The surface that this binder covers on the chaperone NapD, from an unclassified gammaproteobacterium, is mostly a face of β-strands, with loops and short stretches of helix at its margins. The binder is a 72-residue minibinder built from two helices joined by a loop. Every structure and binding effect described here is computed, and none has been measured.

The target sequence is: MSEYNVCGVLVMARPECLPRVEQDLEALPGVEVHARGEGGKLVVTVEGPFGRECADTITQLALVDGVVSTSLVYHEIDTESEAYEPQQELAQ

The starting binder is: DKERKKRRMKRILRAIQHIFQSIQQIFKRNMELAKEGGGDEEETEEEFKKFMEKFEEQLEKMEEEIEELLEE

The predicted pose of the binder on its target:
């Protein structure tokens, strides 16, 4: 897996559910919870080898019990080699 | 592999910084809604201030963790 997608997602969850929501989110592959704020805000990153997998994972975040909403805020793809593979992978 | 780890952490940090900027925009939107919906502007501002203080603390901890990884 040489391609990476990193998505920055703002998750809003019910404050009384935060510890359980954090646990359930981090159980999903490629998901990390980095911070939480008042009002049930969670700073979450989703990473994975394909954008479709990240999109599917983001959809699964919204299905976690206690999650009110998810907002995709940032999406970075390792795509500097979109027309061609990066130097570290090209070995041609 | 330290180089890959370093690049991954930098990407995550950028993602978190963008989320921070988005939260500021959400705060601005919430202030506008409080005006129109009869909400309490002072209460909304206090909630944002508390969130930002807590978020900055967590961000500092993350920056320290990233620096430790970079030094190893």

Each mutant is made from the template, meaning the best design so far, and is compared with it. Substitutions always refer to the binder. The first template is the starting design, which has no reliable modelled position on the target.

What does F55Y do in the second helix? It is predicted to leave binding about the same. The tyrosine only grazes target A35, and with no dependable starting pose there are no earlier contacts to compare. The template keeps F55.

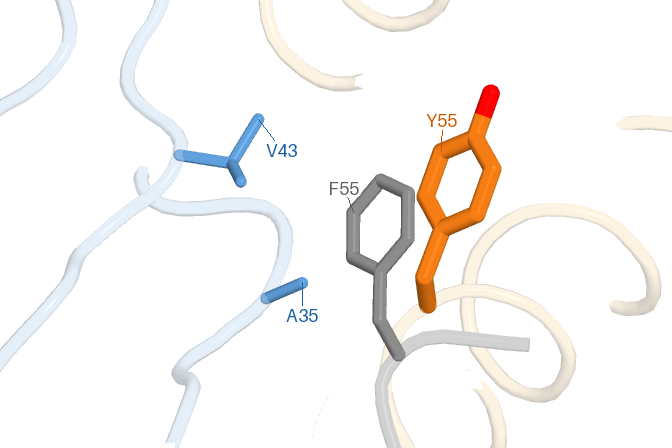
F55Y beside target A35 and V43, with the old side chain gray, the new one orange and target residues blue. Dashes in these pictures mark polar contacts in a single prediction; the discussion ignores those that don't recur across predictions.

What about R11M, in the first helix? This substitution is predicted to strengthen binding. The binder now has a defined pose, with M11 against target V6, E76, I77 and D78. Despite the acids nearby, a flexible, uncharged side chain seems to suit this spot better than arginine, probably because it can cover the valine and isoleucine without burying a charge. The mutant becomes the template.

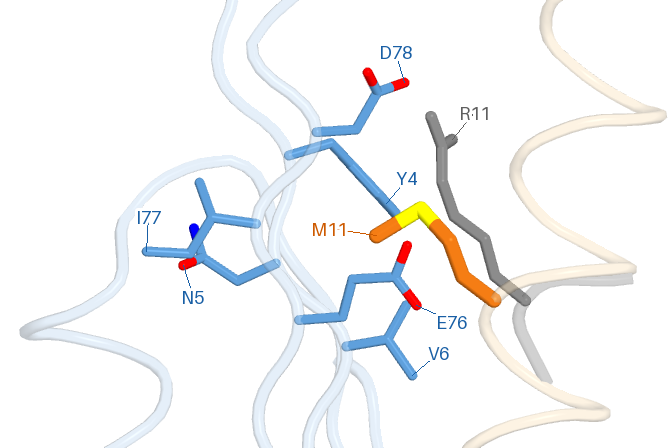
R11M with target Y4, N5, V6, E76, I77 and D78.

How does M11V/A15S/E47K/F51W fare? It is predicted to weaken binding greatly, and no reliable pose remains. In the template, M11 fills its new site, A15 lies against target Y74, binder E47 brushes target E38, and F51 covers target R36 and G37. Valine may reach too little or tryptophan demand too much room, but the effects cannot be separated.

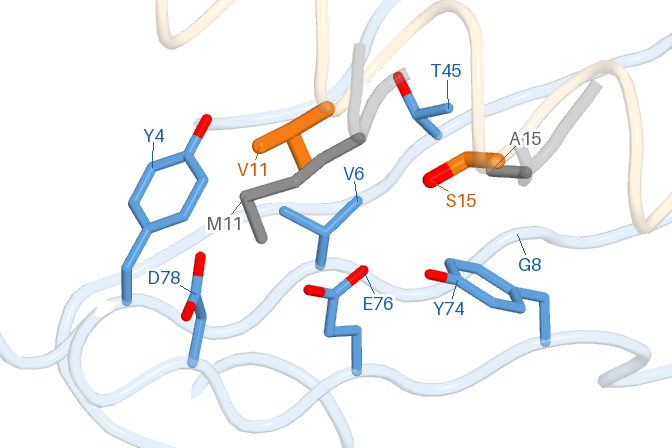
M11V and A15S with target Y4, V6, G8, T45, Y74, E76 and D78.

Does I19V/K28N/E47D/K54I make a difference? Little change in binding is predicted, so the template stays. V19 meets target G8, V9, L10 and V43 just as isoleucine does, suggesting that either fits this nonpolar patch. D47 brings its negative charge close to target E38, I54 skims target A35 and R36, and position 28 has no lasting contact either way.

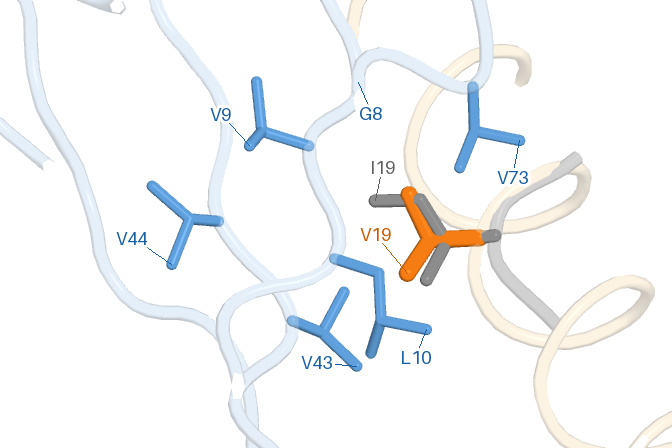
I19V with target G8, V9, L10, V43, V44 and V73.

What follows from R7F/I12Q/I16E? Predicted binding weakens sharply, and the pose becomes uncertain. The mutant gives up the salt bridge from R7 to target D78 and puts polar groups where I12 rests on target V6 and I16 on target H34 and V43. Burying such groups is usually costly, though the lost bridge may matter too.

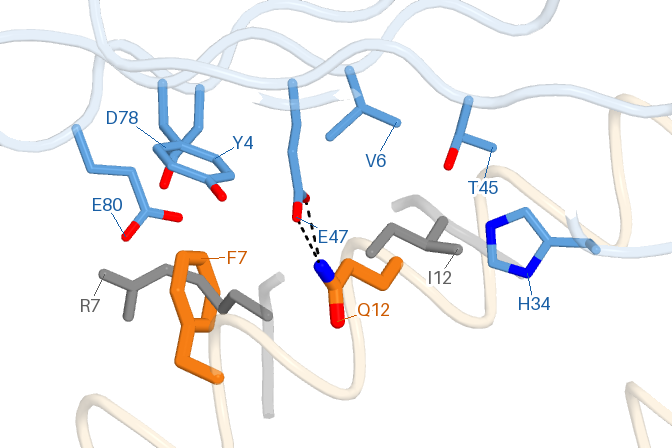
I12Q and R7F near target Y4, V6, H34, T45, E47, D78 and E80.

And R7W/M11W/I19V/F55R? This combination is predicted to weaken binding. W7 only brushes target D78 where arginine forms a salt bridge, W11 misses target I77, and R55 keeps target A35 but loses V43. Binder R14 also loses its bridge to target E76. V19 adds a contact with target V73, so the other substitutions are the likelier causes.

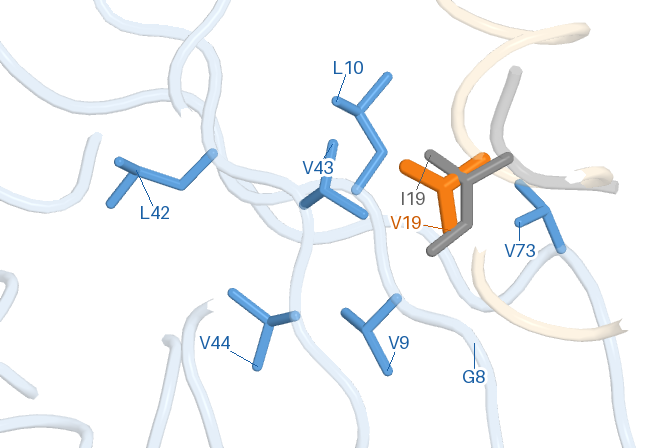
I19V with target G8, V9, L10, L42, V43, V44 and V73.

Where does I16M/F27Y/E32A/K54I lead? It is predicted to strengthen binding, and all four substitutions enter the template. M16 keeps target H34 but leaves V43, I54 skims target R36 much as lysine does, and positions 27 and 32 make no regular contact. Binder F51 gains a contact with target A35, which may help, but these small shifts do not clearly explain the improvement.

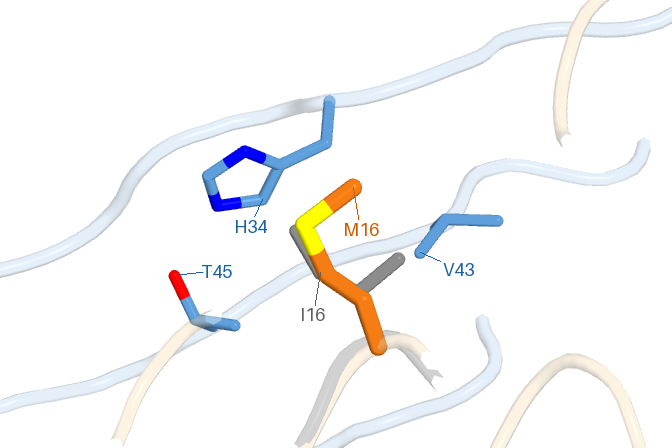
I16M with target H34, V43 and T45.

What happens with R8K/M11F/I19T/I54L? Binding is predicted to weaken severely, with no trustworthy pose. The template's R8 forms salt bridges with target E32 and E47, which lysine might reach less well. Phenylalanine puts a rigid ring in the M11 site, and threonine brings a hydroxyl to the nonpolar patch under I19. Any of these could contribute, while I54 has little contact to lose.

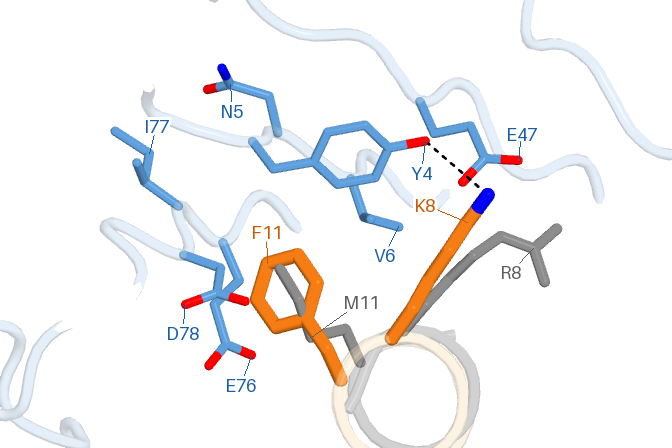
M11F and R8K with target Y4, N5, V6, E47, E76, I77 and D78.

What does F51V do alone? The substitution is predicted to weaken binding. The phenylalanine spreads across target A35, R36, G37, K41 and V43, whereas valine touches only target E38. Binder F55 picks up target A35, and I19 loses target V73. A broad ring can lie over a glycine and the hydrocarbon stems of arginine and lysine, and valine is presumably too short to do so.

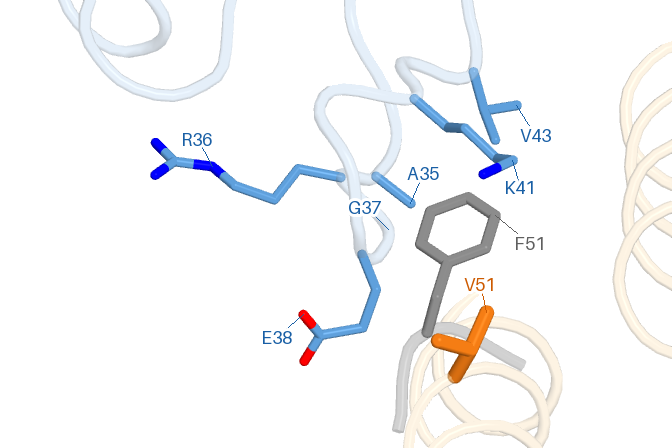
F51V with target A35, R36, G37, E38, K41 and V43.

How about I12D/R14F/I19E/F55M? A large weakening of binding is predicted, and the binder can no longer be placed reliably. Acids replace the isoleucines that cover target V6 and the patch around target L10, a poor chemical match. The mutant also removes binder R14, which lies on target Y74 and pairs with E76, and swaps the ring that touches target V43. The blame may well be shared.

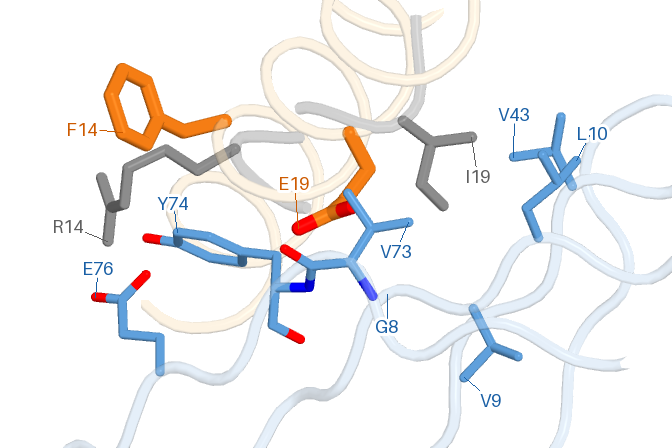
I19E and R14F, laid onto the template's pose, with target G8, V9, L10, V43, V73, Y74 and E76.

Does R7K matter? Predicted binding is essentially unchanged. Lysine keeps the salt bridges that arginine makes with target D78 and E80, while resting against D78 instead of E80. This acidic edge appears to accept either positive side chain. The template retains R7.

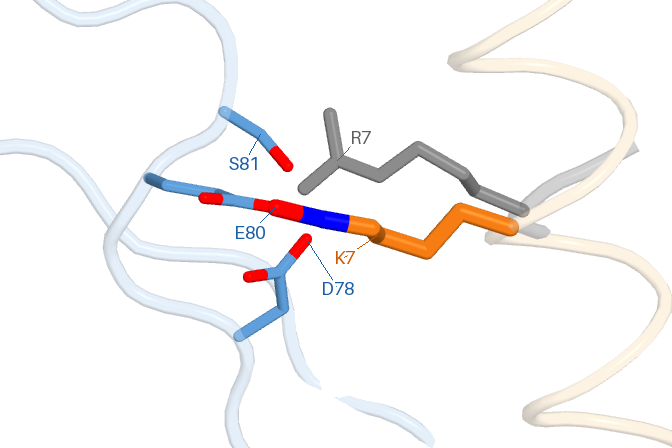
R7K with target D78, E80 and S81.

What comes of A15D/M16F/F51N? It is predicted to weaken binding drastically and leaves no dependable pose. Aspartate places a charge where alanine sits against target Y74, phenylalanine adds bulk beside target H34, and asparagine replaces the ring spanning target A35 to G37, K41 and V43. Since shrinking F51 is costly by itself, F51N plausibly accounts for part of the loss.

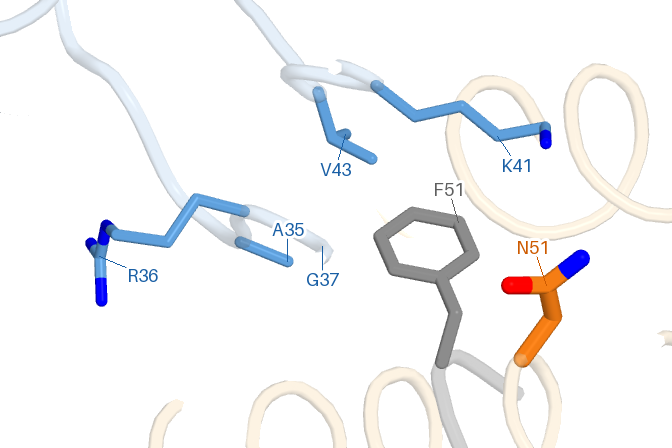
F51N, laid onto the template's pose, with target A35, R36, G37, K41 and V43.

What is the effect of I23A/E36Q/E72Q? Together they are predicted to strengthen binding, and the mutant becomes the template. I23 presses on target L10 and K41, while alanine merely grazes L10, and binder F48 now reaches target K41. R7 no longer rests on target E80, nor F51 on target A35. Neither glutamine has a lasting target contact. The smaller residue may let the helices settle differently, or removing two negative charges may suit this acidic target.

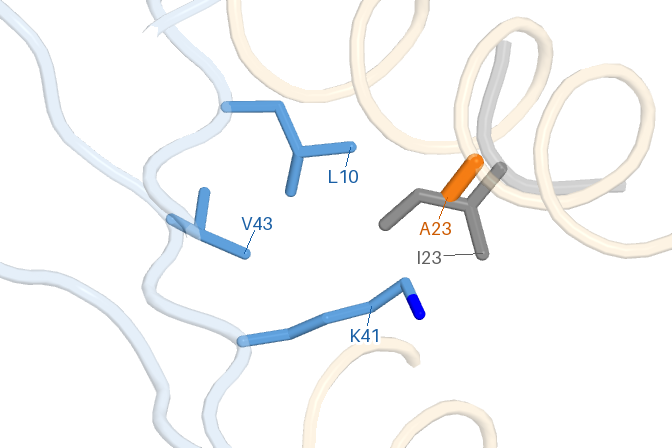
I23A with target L10, K41 and V43.

How does R4G/F51L/F55Q compare? Binding is predicted to weaken markedly. Neither L51 nor Q55 holds on to the target, although both original rings touch target V43 and F51 also covers R36, G37 and K41. Target K41 loses binder F48 and its salt bridge with binder E43, and target Y4 loses M11. New contacts from binder M16, K50 and Q58 apparently cannot compensate. Position 4 has no regular contact, though glycine could loosen the helix.

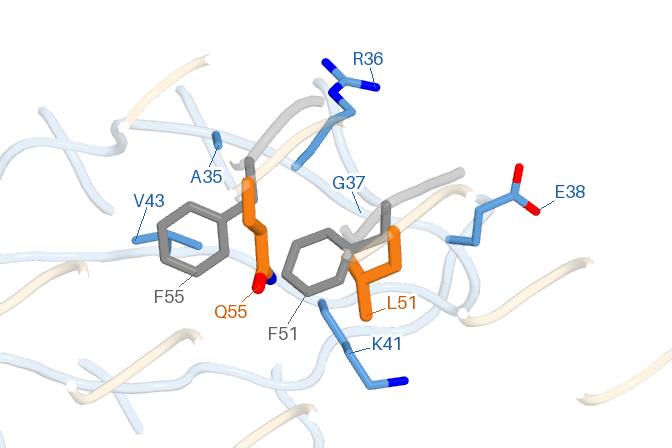
F51L and F55Q with target A35, R36, G37, E38, K41 and V43.

Does M62L change anything? It is predicted to have little effect on binding. Methionine just reaches target H34 and leucine makes no persistent contact, so this position appears peripheral. The template keeps M62.

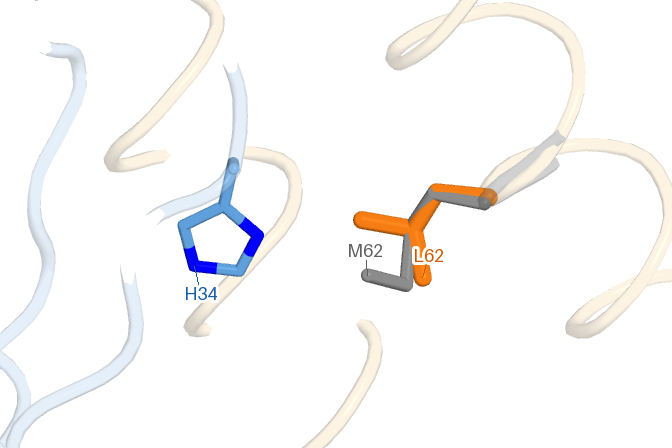
M62L near target H34.

What does F51V do on the present template? Here it is predicted to weaken binding greatly. Valine keeps target K41 but gives up R36, G37 and V43, and binder E43 and F48 both lose their hold on target K41. Binder K50, I54 and Q58 gain contacts with target E38, G37 and A35, respectively, without making up the difference. The ring therefore seems to support neighboring interactions as well as its own.

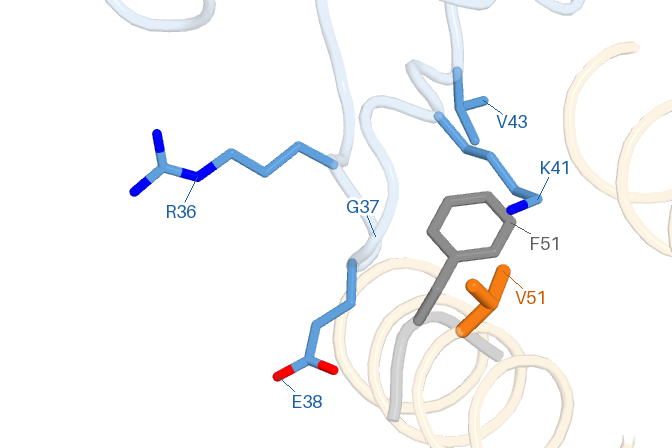
F51V with target R36, G37, E38, K41 and V43.

What about R8E/A15K/I19H/E43Q? The prediction is a steep weakening of binding, with no settled pose. R8E reverses a charge that pairs with target E47, and E43Q neutralizes the partner of target K41. Lysine may crowd target Y74, and histidine brings a polar ring to the patch around target G8 and L10. No single substitution can be held responsible.

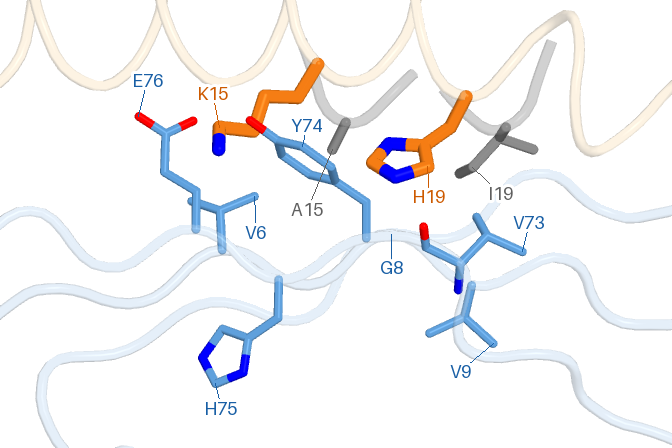
I19H and A15K, laid onto the template's pose, with target V6, G8, V9, V73, Y74, H75 and E76.

How does R4S/R7M/M16L turn out? It is predicted to weaken binding. M7 still touches target D78 but cannot form arginine's salt bridge. L16 meets target H34 as methionine does, and position 4 stays without a regular partner. Given that lysine is tolerated at position 7, the missing positive charge is a reasonable suspect.

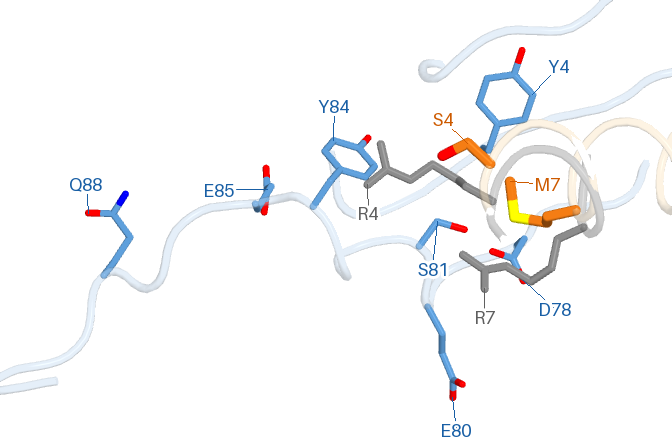
R7M and R4S with target Y4, D78, E80, S81, Y84, E85 and Q88.

What does R4D/I19V/N30E/Q58R bring? This mutant is predicted to strengthen binding and becomes the template. E30 forms a salt bridge with target K41, where asparagine has no lasting contact, and R58 lies against target H34, which glutamine only brushes. V19 keeps target G8, L10 and V73 but leaves V9 and V43, while F51 gains target L10. D4 has no regular partner. The new bridge and the closer fit at H34 are plausible contributors, though neither is tested alone.

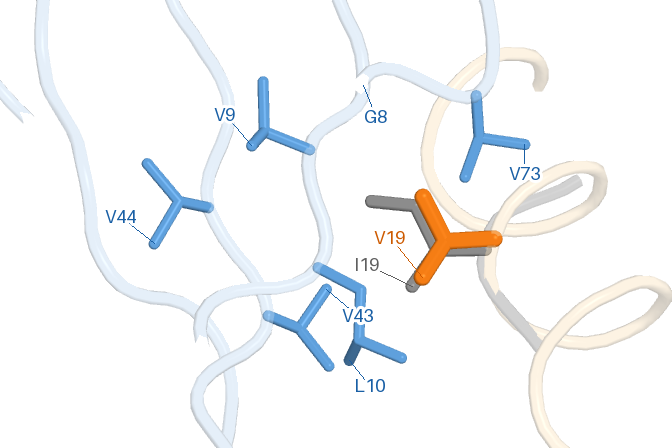
I19V with target G8, V9, L10, V43, V44 and V73.

That mutant is the best design overall, with a confidently modelled interface and far stronger predicted binding than the start. It carries R4D/R11M/I16M/I19V/I23A/F27Y/N30E/E32A/E36Q/K54I/Q58R/E72Q.

Its sequence is: DKEDKKRRMKMILRAMQHVFQSAQQIYKREMALAKQGGGDEEETEEEFKKFMEIFEERLEKMEEEIEELLEQ

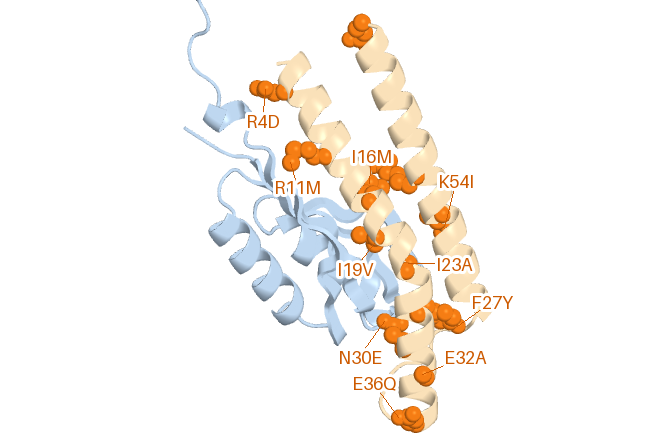
The final complex, with the target pale blue, the binder pale orange and side chains that differ from the start as orange spheres.

The predictions favor a binder with a nonpolar center, and single substitutions give the clearest support at two positions. Position 11 prefers methionine to arginine, lying against target Y4, N5, V6, E76 and D78. Position 51 prefers phenylalanine to valine, covering target L10, R36, G37, K41 and V43. Combined substitutions also point toward isoleucine at 12 over target V6 and T45, a small alanine at 15 against target Y74, and valine or isoleucine at 19 over target G8, L10 and V73. Methionine at 16 on target H34 and phenylalanine at 55 on target V43 add to this center.

Around it, the favored design matches the target's charges. Arginine or lysine at binder position 7 pairs with target D78, and binder R14 with target E76. Binder E30 and E43 pair with target K41, and binder E41 with target R14.

The predictions argue against shrinking F51. With less certainty, because the changes come in groups, they also argue against polar or charged side chains at 12, 15 and 19, valine or aromatic rings at 11, and removal of the positive charge at 7, 8 or 14.